A binder at this site has to cover exposed hydrophobic and aromatic side chains while satisfying the charged and polar groups around them. The target is a nucleotidyltransferase domain protein from Treponema. Its helical surface presents Leu65, Cys68, Tyr72 and Phe76 alongside the acidic Asp69, and leads into a largely polar loop from Asp77 to Pro82. All structures and binding effects here are model predictions, and experiments might show otherwise.

Target sequence: MPPLAFSWYHKAMITEEIKRITEKIKEALDPERIYLFGSYARNEETEKSDYDFYVVVDEEKGNPLLLCDKAYSAIFDIQEKPCDVIVNHKSKFDIRKYRPTLEKTVANEGVLLYEKRS

Starting binder, an 83-residue minibinder: QSIKEHFLNLLKEKMRIIRARLEKAGGEEALKEIMEKLNNVEKFIYEDDDDDEDNLYRKFRRKQSKTAVKHQKAMKEIKKKKQ

Predicted structure:
């Protein structure tokens, strides 16, 4: 990955609220990755834009639907804008990101907010 | 339990918590809106005919997220009153 290309991936507006939400989801789900996507990742947000998060979890963490419940519960008391939070297993993300799917959009234009060190 | 029952129970628990906080803090108008919202969300959950579980889940979560924002706004207004 060239340093210059990596730098322009971080031009999205990362607000303090985005940072706080990222930390809450990280604490609650112990995910592999958290991406910001949608209008905030594209710098096309308006005052009425929702935040869009995609959370990649290891299969051992269990059912993504229940994990999503935990994520929404974790941010409930701190969120100041509507949030969409999507949770999926790493295996599903890794397959779908090569197809015309939401995961491809996230992989191509999303901003990596957190990645677990291995 | 069915997926719809699961979502309804989660939403009702969140609304119960919001009600308790707003009643304690004196947020009567916000409380009235939350009660109306609960009735509308219950109706939405039972009337939605979308067979795509992921799409239904996302629709439900969007409504929950908007309720959380309304709750945060109400609590901020109450904080200003204490100053």

The binder meets the target with helices 1 and 3. Each mutant is built on and compared with the baseline, the best design up to that point.

A68K is predicted to weaken binding sharply. The binder's Ala68, in helix 3, packs against target Phe76 and Gln79, whereas the lysine mutant has no reliable bound arrangement. A long, charged side chain probably cannot fit where a methyl group sits.

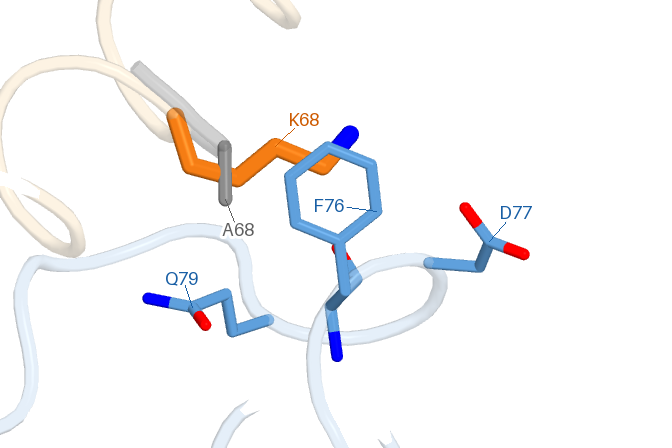
A68K near target Phe76, Asp77 and Gln79, with the old side chain gray, the new one orange and target residues blue. Dashes in these pictures mark polar contacts in a single prediction; the text counts only contacts that most of the models share.

V69L/Q72K underperforms in silico. In the baseline, binder Val69 rests on target Glu80, Lys81 and Pro82, and binder Gln72 hydrogen-bonds to the backbone of target Asp77. The mutant cannot be placed with confidence. Either substitution could disturb the fit to this loop, so the starting design stays.

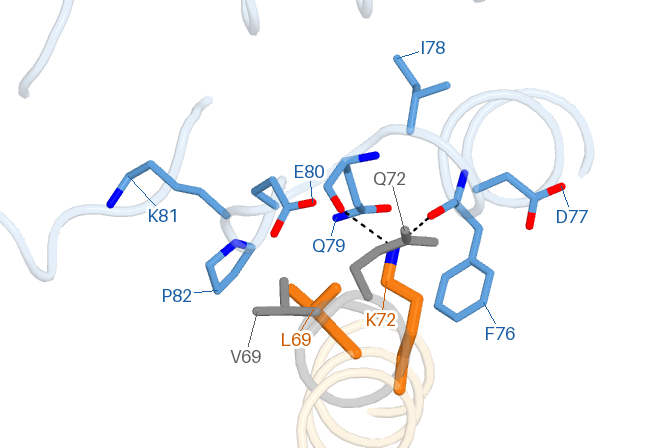
V69L/Q72K beside the target stretch from Phe76 to Pro82.

A20K leaves predicted binding about the same and is not kept. Neither alanine nor lysine at this helix 1 position makes steady contact with the target, so the added charge has no evident partner.

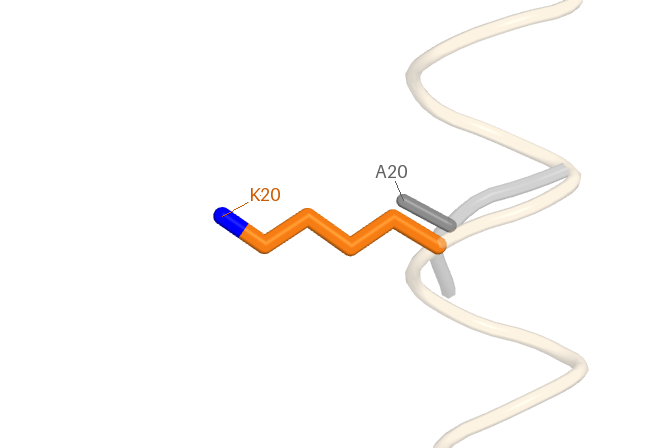
A20K, with no target residue close enough to draw.

Q64R is predicted to weaken binding. The binder's Gln64 only grazes target Tyr72 and Phe76, yet with arginine the complex becomes uncertain. A bulky cation may be hard to accommodate beside this aromatic patch, though such slight original contacts explain little.

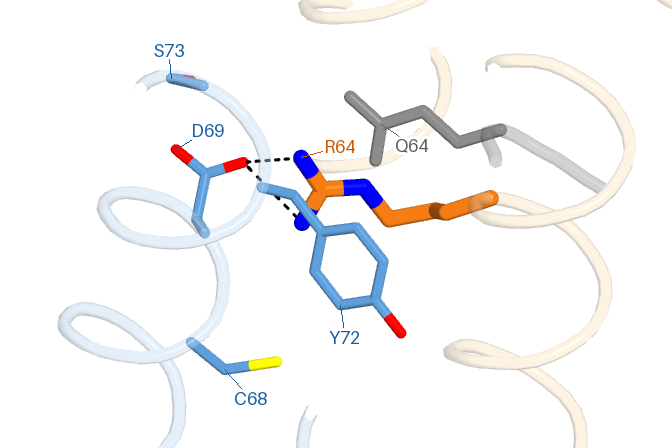
Q64R near target Cys68, Asp69, Tyr72 and Ser73.

R58K makes no appreciable difference in silico, and the baseline stands. Binder Arg58 forms a salt bridge with target Asp84, while lysine finds no lasting contact. That ion pair appears to contribute little.

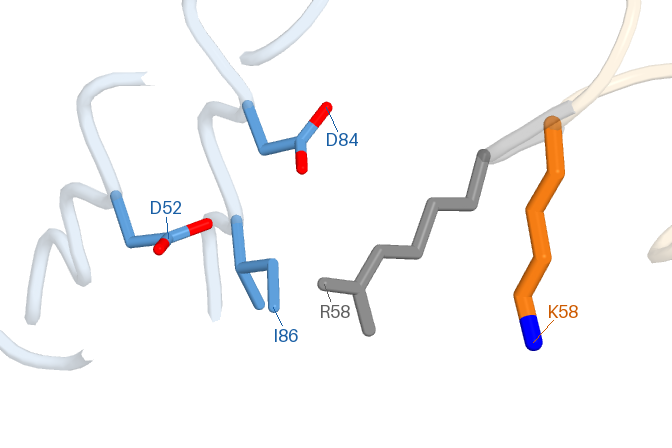
R58K near target Asp52, Asp84 and Ile86.

With I18Y/S65M, predicted binding weakens greatly. Ile18 in binder helix 1 packs on target Phe76, and Ser65 in helix 3 hydrogen-bonds to target Gln79 and the backbone of Cys83. No dependable bound structure emerges for the mutant. Methionine cannot replace the serine hydroxyl, and tyrosine may crowd Phe76, but their effects cannot be separated.

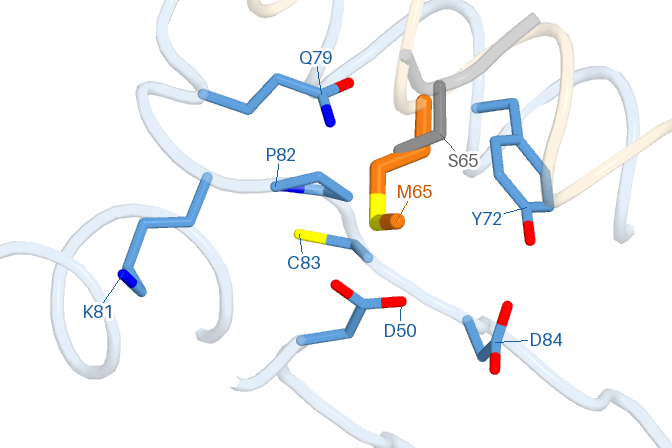
S65M laid onto the earlier design's pose, near target Tyr72, Gln79, Pro82 and Cys83.

Q72N outperforms the starting design in silico and becomes the baseline. Where the binder's glutamine bonds to the backbone of target Asp77, asparagine bonds to the backbones of Phe76 and Gln79 and packs on Asp77. Removing one methylene seems to put the amide at a better distance to bridge the entrance to the loop.

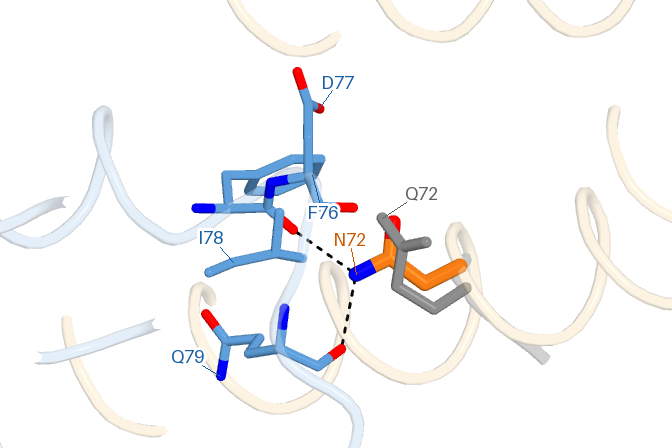
Q72N with target Phe76, Asp77, Ile78 and Gln79.

R61H/K80A is predicted to strengthen binding, and both substitutions carry forward. Binder Arg61 forms a salt bridge with target Asp69 and packs on Cys68, Asp69 and Tyr72. Histidine hydrogen-bonds to Asp69 instead and still packs on Asp69 and Tyr72. Binder position 80 has no steady target contact with either residue. This points toward the histidine, although the pair alone cannot establish that.

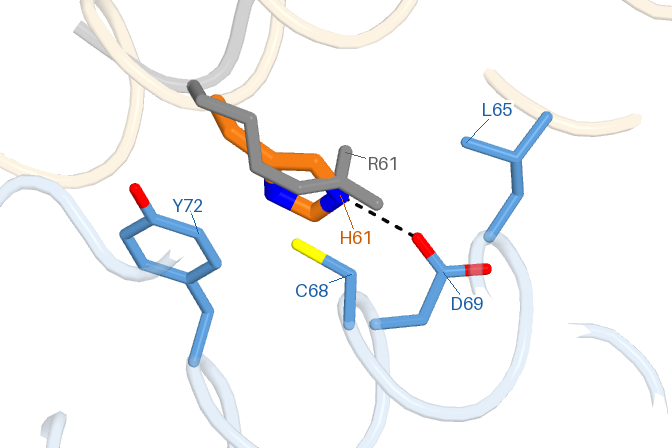
R61H with target Leu65, Cys68, Asp69 and Tyr72.

V69L/N72S/K76E underperforms by a wide margin in silico and yields no trustworthy complex. It alters three binder contacts with one target region: Val69 on Glu80 through Pro82, Asn72 on the backbone of Phe76 and Gln79, and the salt bridge from Lys76 to Glu80. Serine may be too short to bridge the backbone, and glutamate would likely repel target Glu80, but no single cause is isolated.

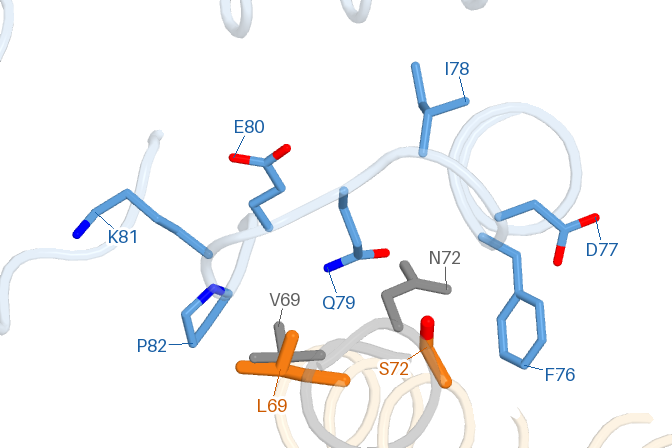
V69L and N72S beside the target stretch from Phe76 to Pro82.

V69Y/H71M is predicted to weaken binding and is set aside. Tyrosine at binder position 69 keeps valine's contacts and also reaches target Gln79. Methionine at 71 packs on target Phe76, as histidine does, and binder Tyr57 gains packing on target Asp69. The contacts do not explain the decline, a reminder that touching more of the target need not help.

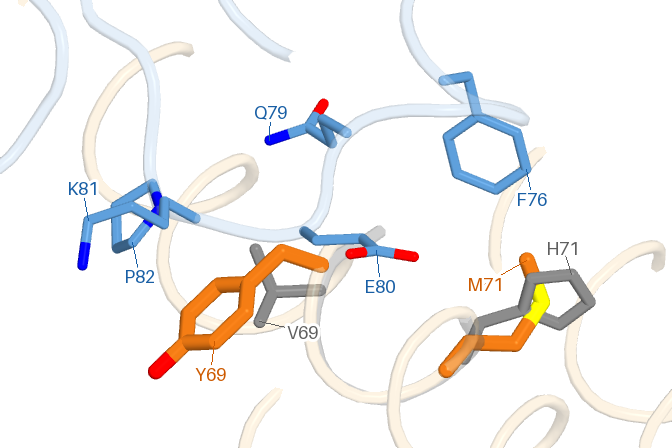
V69Y/H71M with target Phe76 and Gln79 through Pro82.

H61R underperforms the baseline in silico. The binder's arginine regains its salt bridge with target Asp69 and packs on Tyr72, but histidine's packing on Asp69 is gone. Because binder Ala80 stays in place, this reversal isolates the benefit of His61, which is retained. A compact ring that both packs and hydrogen-bonds apparently suits this spot better than a flexible cation.

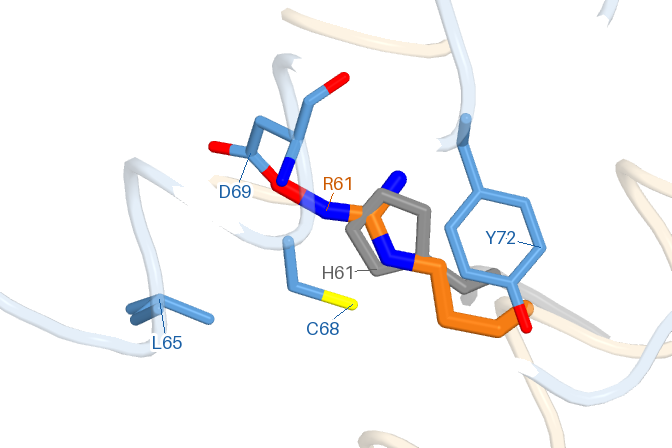
H61R with target Leu65, Cys68, Asp69 and Tyr72.

Y57H is predicted to strengthen binding and joins the baseline. Just before this substitution, binder Tyr57 only packs on target Leu65. Histidine packs on Leu65 and Cys68 and hydrogen-bonds to Asp69 and the Leu65 backbone. Tyrosine makes those same contacts in the starting design, so the smaller ring may simply achieve them more readily alongside binder His61.

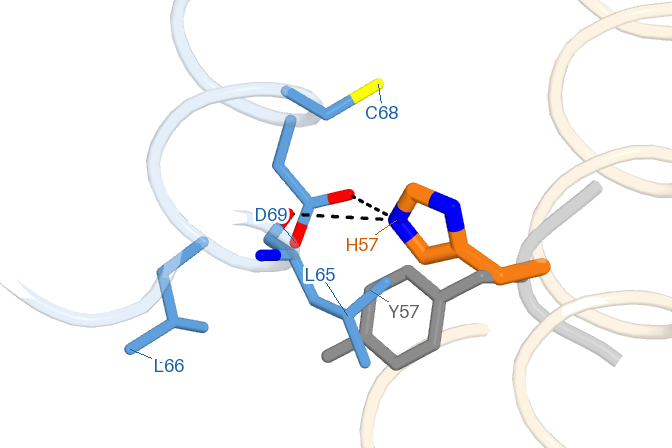
Y57H with target Leu65, Leu66, Cys68 and Asp69.

E53A has a neutral outcome in silico and is not adopted. Binder Glu53, in helix 3, brushes target Leu65, and alanine loses that touch. A salt bridge between binder Arg62 and target Asp84 also disappears, again suggesting that pairing with Asp84 matters little.

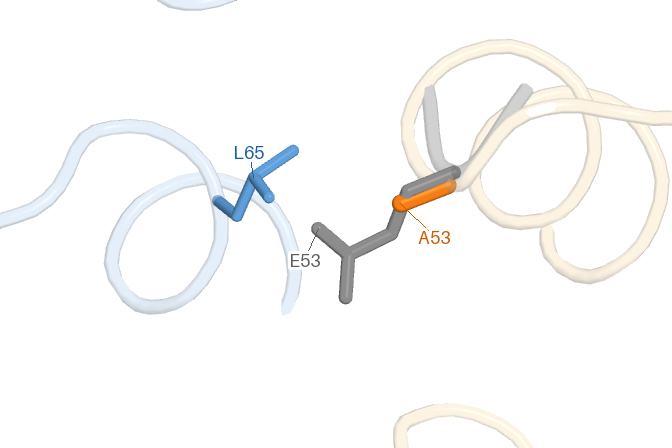
E53A near target Leu65.

N55V/Q64L/H71Y outperforms the baseline in silico, and all three substitutions are kept. On the binder, position 55 remains without steady contact, Leu64 grazes target Phe76 as glutamine does, and Tyr71 takes over histidine's packing on Phe76. Elsewhere, binder Ile3 gains packing on target Leu65, and binder Arg62 switches its salt bridge from target Asp84 to Asp50. More hydrophobic surroundings for Phe76 are a plausible benefit, but the credit belongs to the set.

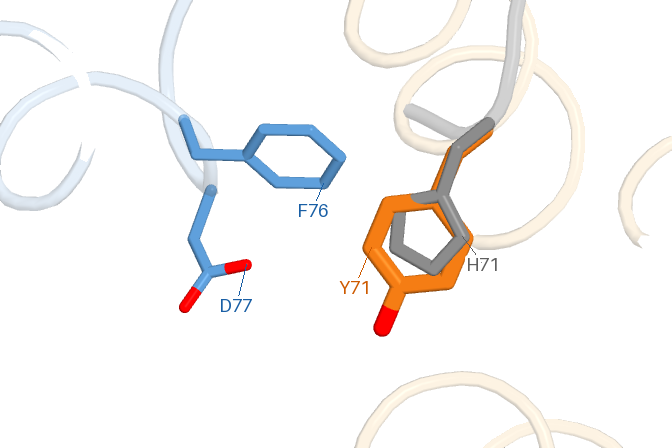
H71Y with target Phe76 and Asp77.

Predicted binding is essentially unchanged by E13M/A25V/Y46K, so the baseline holds. Binder positions 13 and 25 lie in helix 1 and position 46 in helix 2, and none engages the target steadily before or after substitution.

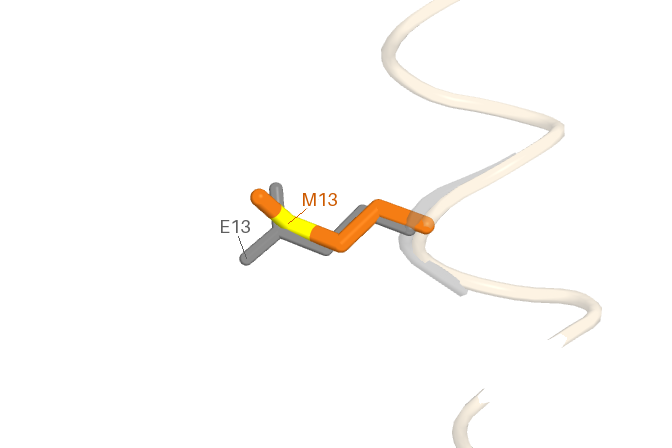
E13M, with no target residue near enough to show.

E33R performs on a par with the baseline in silico and is left out. This charge reversal sits in binder helix 2, where neither side chain has a stable target contact.

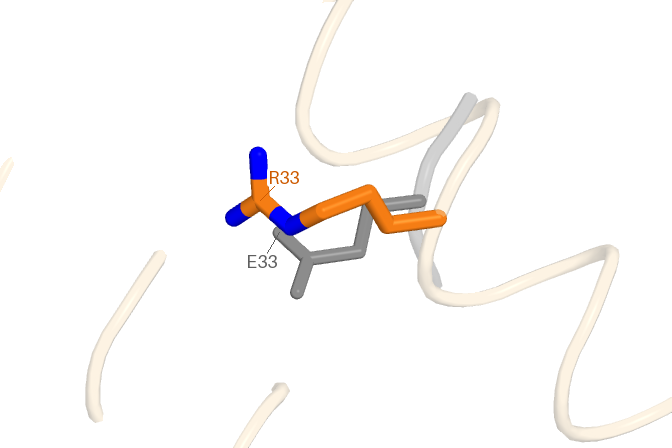
E33R, with no target residue within drawing range.

The best design overall carries N55V/Y57H/R61H/Q64L/H71Y/Q72N/K80A. It far outperforms the starting design in silico, and its interface is predicted with confidence.

Final binder: QSIKEHFLNLLKEKMRIIRARLEKAGGEEALKEIMEKLNNVEKFIYEDDDDDEDVLHRKFHRKLSKTAVKYNKAMKEIKAKKQ

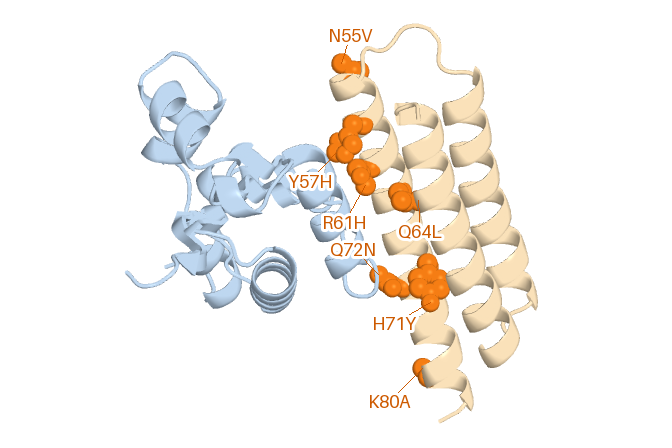
The final complex, with the target pale blue, the binder pale orange and side chains that differ from the start as orange spheres.

Along the target helix, the predictions favor compact rings that both pack and hydrogen-bond. Binder His57 and His61 share target Asp69 while covering Leu65, Cys68 and Tyr72, supported by binder Ile3, His6 and Leu10. Around target Phe76, they favor a small residue at binder position 68, with packing from Lys14, Ile18 and Tyr71. At the target loop, they favor short side chains: binder Asn72 and Ser65 for hydrogen bonds, especially to backbone, and Val69 against Glu80 through Pro82. The modelled interface also pairs binder Arg21, Arg62 and Lys76 with target Asp77, Asp50 and Glu80, though none of these bridges is tested alone.

The predictions disfavor lysine at binder position 68 and arginine at 61 or 64, despite the nearby acidic residues. Larger residues at 65 or 69, tyrosine at 18 and glutamate at 76 also warrant caution, although each appears only in combination with other substitutions. Changes confined to positions away from the interface, or ion pairs aimed at target Asp84, offer little expected gain.